Designing a minibinder against a DUF4398 domain-containing protein from Polyangium

Target sequence: MVRTESVADHHRKAAEHFENAAVHHRMAAEQHERGNEAEALRHTIEARRYHEQGMRHEQEAEKRHAA

Starting binder: MSLKEQLLEILGSNSDDFNKRVDAGMKLVVKAAKENSSFKDSEAALKSFLEKIASAATEIEDSVSNPEEKNEKLVDSIVKIYEEFLSA

Backbone model:
Amino acid sequence: MVRTESVADHHRKAAEHFENAAVHHRMAAEQHERGNEAEALRHTIEARRYHEQGMRHEQEAEKRHAA
Amino acid sequence: MSLKEQLLEILGSNSDDFNKRVDAGMKLVVKAAKENSSFKDSEAALKSFLEKIASAATEIEDSVSNPEEKNEKLVDSIVKIYEEFLSA
């Protein structure tokens, strides 16, 4: 099956996900300071998930470059 | 309205991207957990619950390409995970 996404597209998507991860980390810090530990935990888990999504696109960019 | 029905409504009515639906679902679950005395003092239980949702969302995004199917599977997974926590 022919893929339509380029190396540049994967790097762009990785950047978007890492930006979202950063937002959630900042919100987690804010919620910790407010004593809202359940929301802080949610944001921490979301930050981790977005980070992993960004890593997957970075890995895909590397595979396509090496192929 | 039951929590299950609230989850179905919120996750089904969000027409934004898949990740925003995941965020909305997790947010509702945290709210419900704060209101349920069984969850109030158990950060470990809440953490496990949220981690299961995150893992399910990741698997759905990796294995399903149809947007409507992604949404349906996400709703089903969150409801199932929540019901398991209520019965534990």

All structures and binding effects here are computed predictions, and none comes from a measurement.

Trial 1. Against the starting design, E43M comes out with better predicted binding. The binder's Glu43, on helix 3, only grazes the target's Leu41, whereas methionine lies against target Glu37, Ala38 and Leu41. A flexible, nonpolar side chain probably suits this patch better than an acid, especially with a target glutamate nearby. This variant becomes the running best.

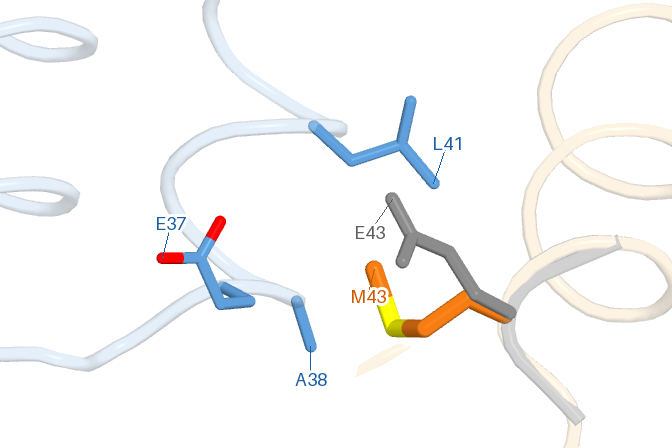
E43M beside target Glu37, Ala38 and Leu41, with the old side chain gray, the new one orange and target residues blue. Dashes in these pictures mark polar contacts in a single prediction; the text goes by what most predictions agree on, which may be fewer bonds.

Trial 2. Benchmarked against the running best, the D23I, M43I, K47A, T58S variant ranks far lower for predicted binding. It yields no reliable complex, so only the old contacts can guide us. Binder Asp23, on helix 2, forms a salt bridge with target Arg49 and a hydrogen bond with target Tyr50, and isoleucine can make neither. Binder Met43 and Lys47 both cover target Leu41 and are both shortened, while Thr58 only brushes target Arg56. Any of these changes could contribute.

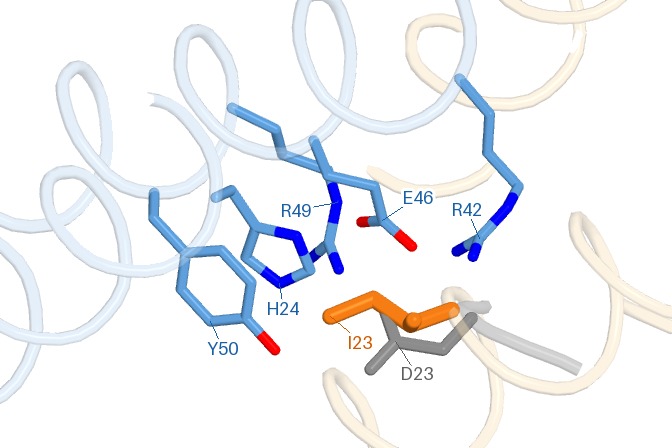
D23I, overlaid on the earlier design's pose, with target His24, Glu46, Arg49 and Tyr50.

Trial 3. Engineered into the running best, N19H, V22I and K34N are predicted to loosen binding. On binder helix 2, Asn19 hydrogen-bonds to target Arg49 and Gln53. Histidine keeps the Arg49 bond and reaches target His17, but gives up Gln53. Binder Ile22 meets target Arg49 as valine did, and position 34 stays marginal. The salt bridge from binder Glu51 to target Arg48 also disappears, so lost polar contacts may be the cost.

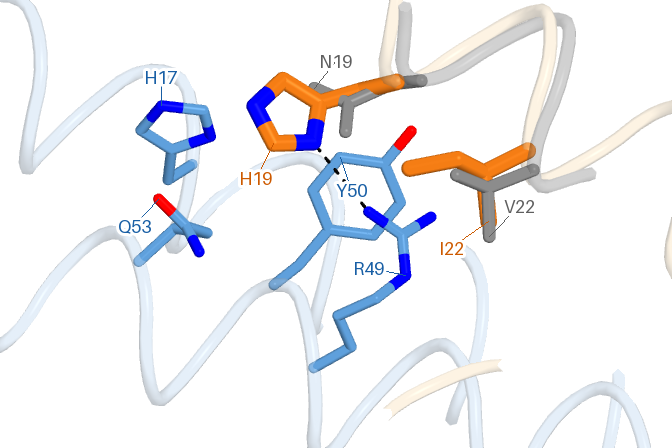
N19H and V22I with target His17, Arg49, Tyr50 and Gln53.

Trial 4. Now, when it comes to M26I, V30I, K47L and L50F, predicted binding gets much worse, and the complex cannot be modelled with confidence. In the running best, binder Met26, Val30 and Leu50 surround target Arg42, with Leu50 also touching target Leu41 and Ile45, and Lys47 resting on Leu41. All the replacements are hydrophobic, so I suspect a problem of shape, though I can't say at which position.

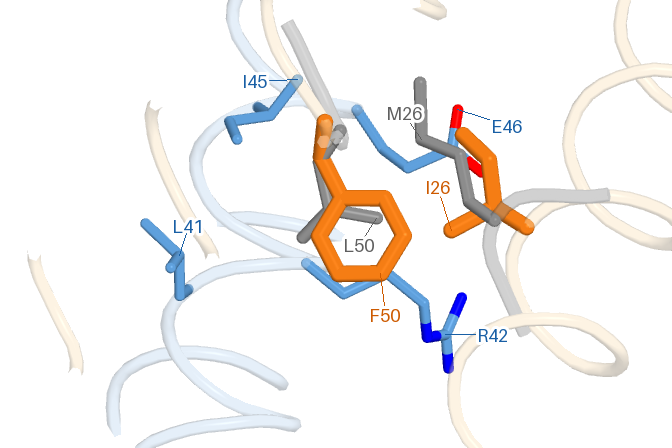
L50F and M26I, overlaid on the earlier design's pose, with target Leu41, Arg42, Ile45 and Glu46.

Trial 5. Let's talk about K27Y, L50N and D62E. Together they hurt predicted binding badly, leaving no trustworthy pose. Asparagine at binder position 50 puts a polar amide where leucine covered target Leu41 and Ile45, which makes it a plausible culprit. However, the variant also replaces binder Lys27, which lies along target Arg42, and lengthens Asp62, the salt-bridge partner of target Arg56.

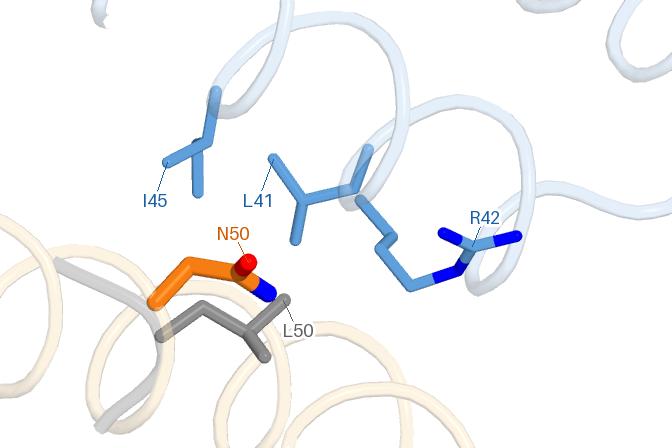
L50N, overlaid on the earlier design's pose, with target Leu41, Arg42 and Ile45.

Trial 6. If the binder undergoes M26L, its complex with the target is expected to form less readily. Binder Met26 spans target Arg42, Ile45 and Glu46, and leucine keeps Arg42 and Glu46 but no longer reaches Ile45. This is a lone mutation between similarly hydrophobic residues, which suggests that methionine's longer, unbranched chain fits the site better.

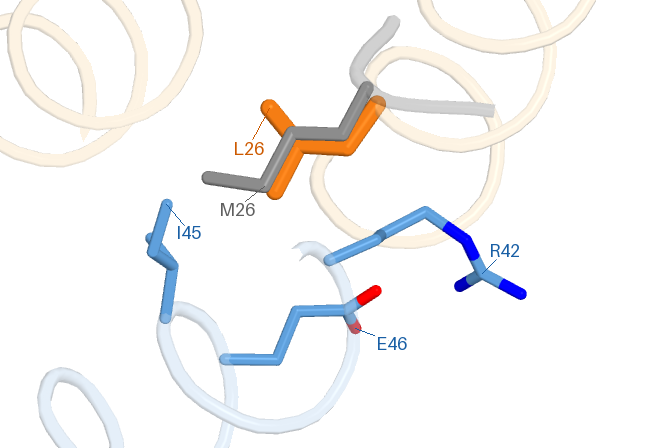
M26L with target Arg42, Ile45 and Glu46.

Trial 7. Set against the running best, M26I with K27V and L50T is computed to be far worse, with no dependable placement on the target. Binder Met26, Lys27 and Leu50 all touch target Arg42, and each becomes a shorter, beta-branched residue. Such side chains have less reach and are less comfortable in helices, so both the interface and the binder's fold could suffer.

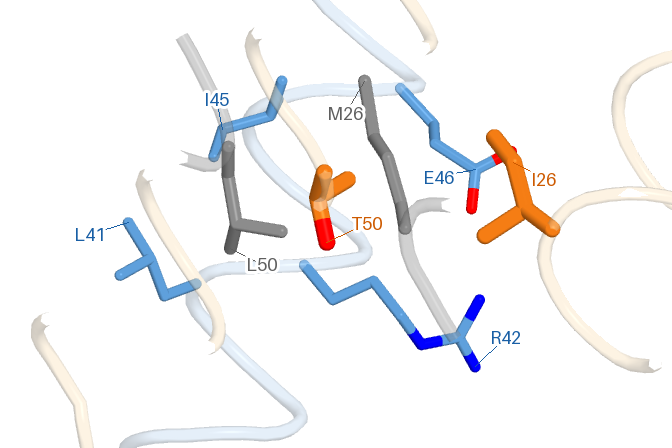
L50T and M26I with target Leu41, Arg42, Ile45 and Glu46.

Trial 8. Benchmarked against the running best, the N19D, L46G, E61D variant ranks lower for predicted binding. Binder Asp19 gains a salt bridge to target Arg49 but loses the hydrogen bond to target Gln53, as does the shortened Asp61. Glycine removes the binder's Leu46 side chain from target Ala38 and Leu41. Binder Phe39 now touches Ala38, while Met43 lets go of it. The losses apparently outweigh the new charge pair.

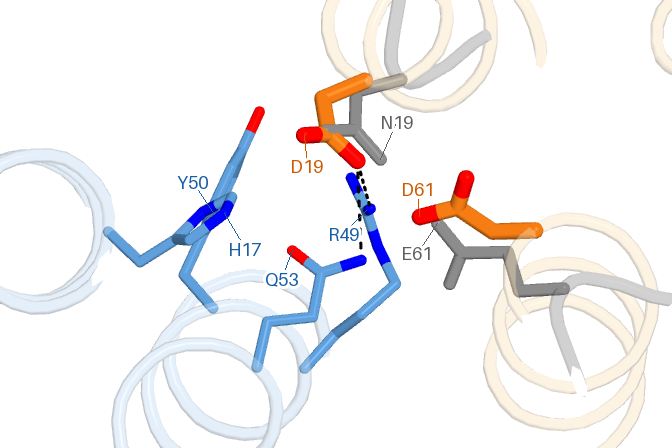
N19D and E61D with target His17, Arg49, Tyr50 and Gln53.

Trial 9. Put into the running best, the M43S mutation loosens predicted binding. Where binder Met43 lies against target Glu37, Ala38 and Leu41, serine just skims Glu37 and Leu41. Serine and the original glutamate both do worse than methionine, so the earlier gain probably came from covering this patch, beyond simply removing a charge.

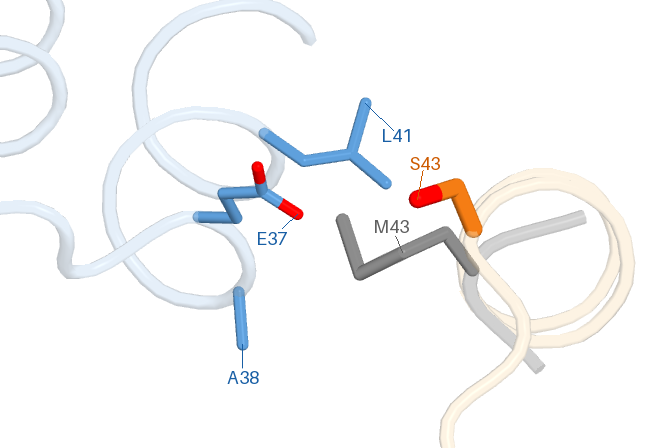
M43S with target Glu37, Ala38 and Leu41.

Trial 10. When it comes to V22T, D23E, S37T and S65D, predicted binding gets better. Binder Glu23 gives up aspartate's salt bridge to target Arg49, but keeps the hydrogen bond to target Tyr50, rests against that residue and adds a hydrogen bond to target His24. Binder Thr22 still meets target Arg49, and loop positions 37 and 65 make no lasting contact. Glutamate's extra reach is an appealing explanation, though it is not tested alone. All four mutations carry forward in the new running best.

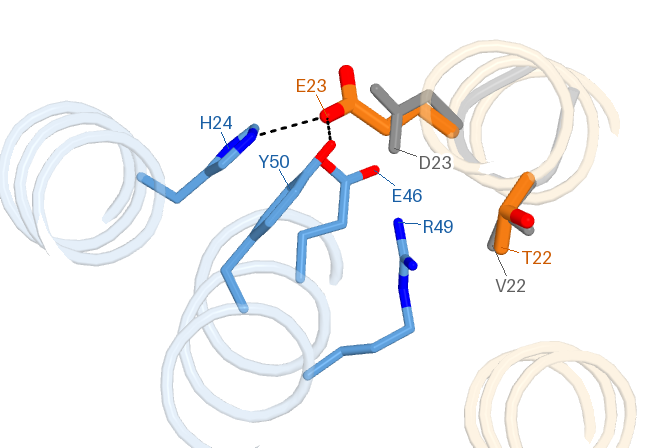
D23E and V22T with target His24, Glu46, Arg49 and Tyr50.

Trial 11. Let's talk about K47E, I78T and E83D. They do serious harm to predicted binding, and the contacts don't explain it well. Binder Glu47 stays on target Leu41 and even gains a salt bridge to target Arg48, although binder Val30 loses touch with target Glu39. Positions 78 and 83, on binder helix 4, have no steady contact with the target. I78T might weaken the binder's own core, but that is a guess.

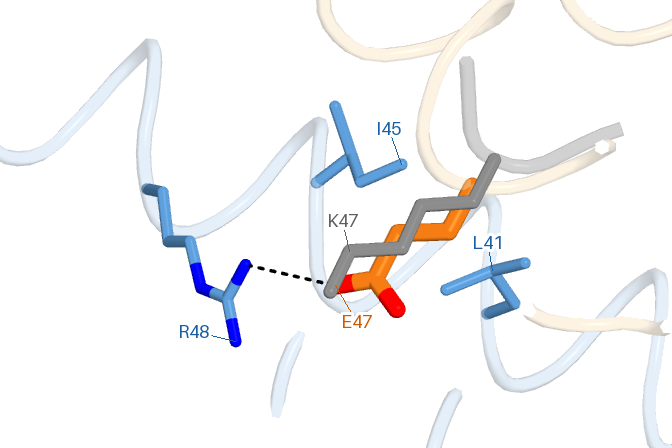
K47E with target Leu41, Ile45 and Arg48.

Trial 12. If the binder undergoes L50A, the modelled complex forms far less readily. Binder Leu50 sits against target Leu41, Arg42 and Ile45, while alanine manages only a light touch on Ile45. Binder Met26 also loses target Ile45, and Val30 loses target Glu39. This single mutation shows that the leucine matters, probably because it fills a hydrophobic site and steadies the packing around it.

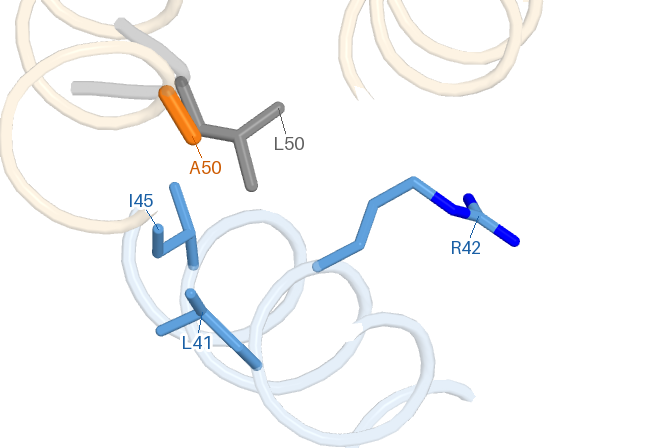
L50A with target Leu41, Arg42 and Ile45.

Trial 13. Compared with the running best, E23Q, L50V and E51R give a far worse binding prediction and no credible complex. Binder position 23 loses its charge beside target His24 and Tyr50, and valine shortens the side chain at 50. Binder Glu51, which rests on target Ile45, becomes a positive residue near target Arg48. Given the alanine result, L50V is suspect, but charge repulsion could contribute too.

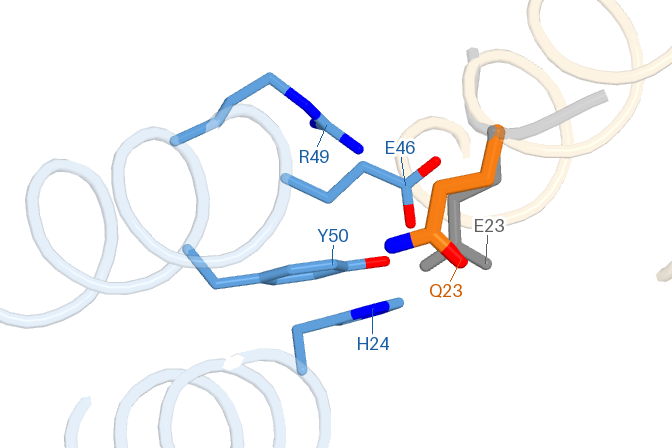
E23Q, overlaid on the earlier design's pose, with target His24, Glu46, Arg49 and Tyr50.

Trial 14. Benchmarked against the running best, the V30I, L46H, L50I variant ranks much lower for predicted binding. Binder Ile50 keeps target Leu41 and Ile45 but misses Arg42. Binder His46 leaves target Ala38 and scarcely reaches Leu41, while Ile30 drops target Glu39 and Met26 drops target Ile45. A new hydrogen bond from binder Thr58 to target Arg49 and closer contact between binder Glu23 and target His24 evidently do not make up for the thinner packing.

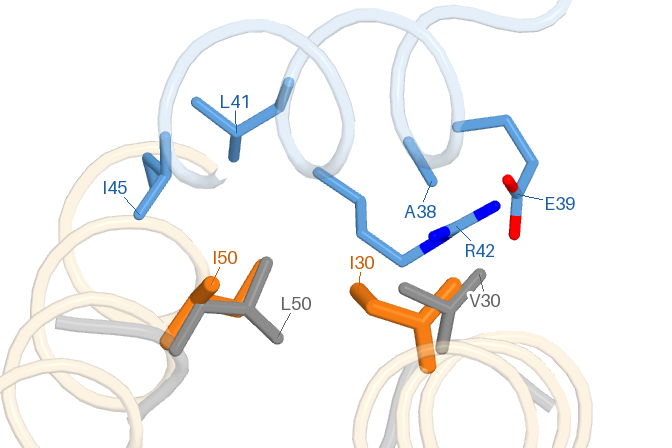
L50I and V30I with target Ala38, Glu39, Leu41, Arg42 and Ile45.

Trial 15. Engineered into the running best, T22I, K27P and K34R sharply loosen predicted binding, and no convincing pose emerges. Binder Thr22 contacts target Arg49, Lys27 lies along target Arg42, and Lys34 is only just within reach of target Glu39. Proline is my main suspect, since it lacks the backbone NH needed for helical hydrogen bonding and could distort helix 2.

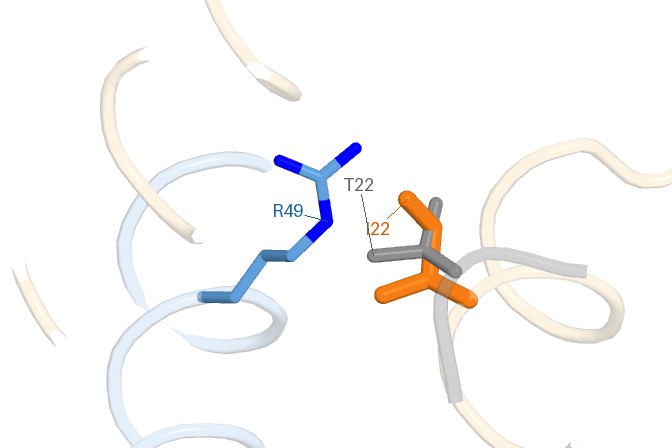
T22I with target Arg49.

Trial 16. Now, with M26N, predicted binding gets far worse, and the binder's position on the target becomes uncertain. Binder Met26 offers a long nonpolar surface to target Ile45 and to the carbon chains of target Arg42 and Glu46. Asparagine is short and polar. Since leucine costs less here, the site seems to need hydrophobic bulk first and methionine's shape second.

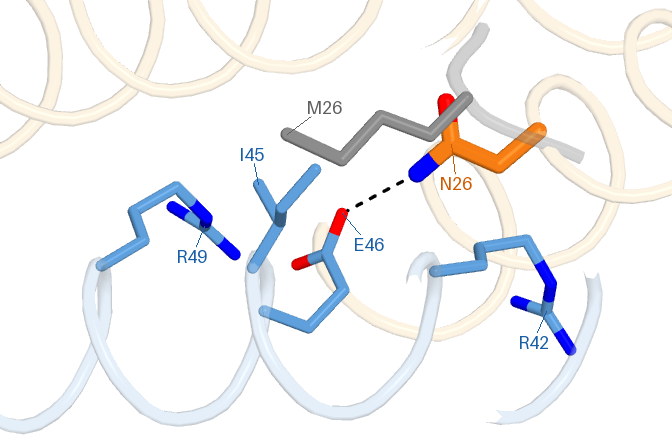
M26N with target Arg42, Ile45, Glu46 and Arg49.

Trial 17. Let's talk about T22Q, E23Y and E61H. They hurt predicted binding severely, with no reliable structure to inspect. The variant enlarges binder position 22 next to target Arg49, and replaces both Glu23, which hydrogen-bonds to target His24 and Tyr50, and Glu61, which hydrogen-bonds to target Gln53. Crowding or lost hydrogen bonds could be responsible.

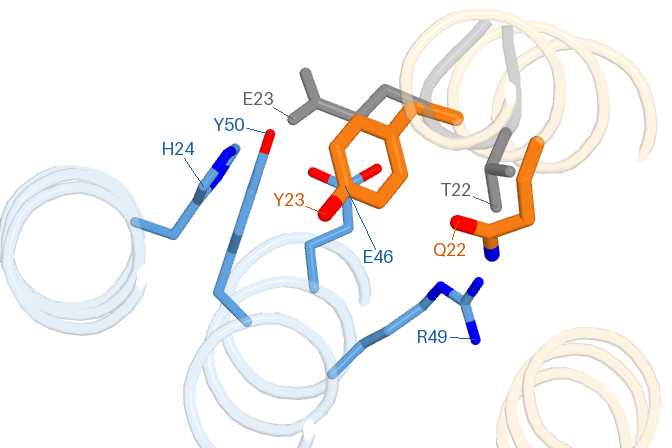
E23Y and T22Q with target His24, Glu46, Arg49 and Tyr50.

Trial 18. If the binder undergoes V30M, M43H and D62W, its complex is predicted to form more readily. Binder Trp62 trades aspartate's salt bridge with target Arg56 for broad contact with target Arg56, His57 and Glu60. Binder Met30 keeps valine's partners, target Ala38, Glu39 and Arg42, while His43 retains only target Leu41. Elsewhere, binder Asn19 gains a backbone hydrogen bond with target Tyr50, but Met26 loses target Ile45 and Glu61 loses its bond to target Gln53. Tryptophan's large surface may drive the gain, though no variant isolates it. All three mutations are kept.

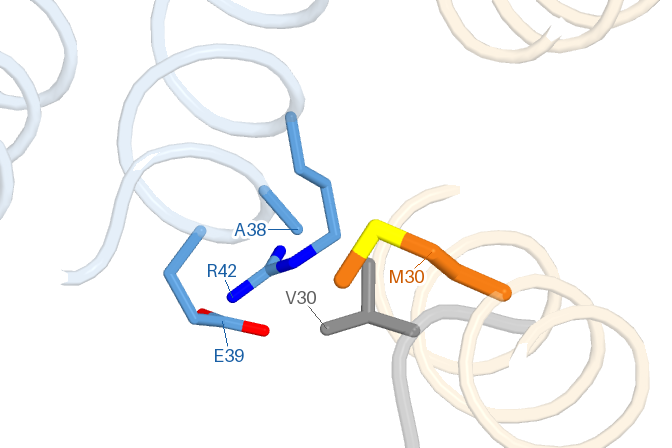
V30M with target Ala38, Glu39 and Arg42.

That variant is the overall best, with a confidently modelled interface and far better predicted binding than the start. It carries V22T, D23E, V30M, S37T, E43H, D62W and S65D.

Final binder: MSLKEQLLEILGSNSDDFNKRTEAGMKLVMKAAKENTSFKDSHAALKSFLEKIASAATEIEWSVDNPEEKNEKLVDSIVKIYEEFLSA

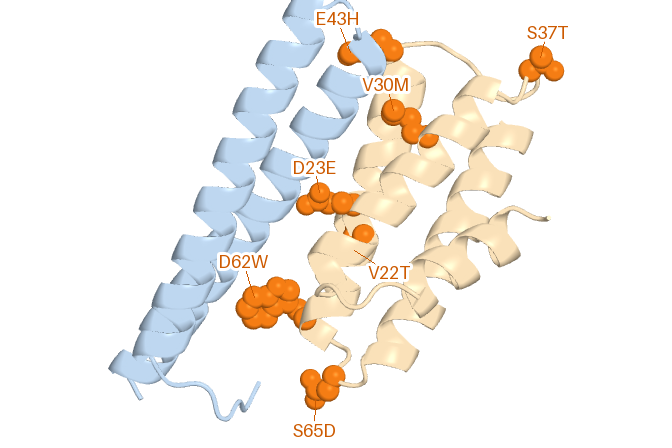
The whole final complex, with the target pale blue, the binder pale orange and side chains that differ from the start as orange spheres.

So what does this target want? The predictions favor well-fitted nonpolar side chains over its stretch from Ala38 to Glu46. The clearest evidence is for leucine at binder position 50, against target Leu41, Arg42 and Ile45, and methionine at binder position 26. Binder Leu46, Lys47 and a valine or methionine at 30 complete that patch. At binder position 43, methionine beats glutamate and serine, and histidine appears workable in combination.

Further along, the predictions favor hydrogen-bonding residues: binder Asn19 for target Arg49, Tyr50 and Gln53, and binder Glu23 for target His24 and Tyr50. The best design also pairs binder Glu51 with target Arg48 and Glu59 with target Arg56, and lays Trp62 across target Arg56, His57 and Glu60. These choices are less certain because none is tested alone.

The predictions argue against small or polar residues at binder positions 26 and 50 and, more tentatively, against beta-branched ones there or proline within helix 2. A new salt bridge is not enough to justify a design, since the variants that add one through Asp19 or Glu47 both rank lower overall.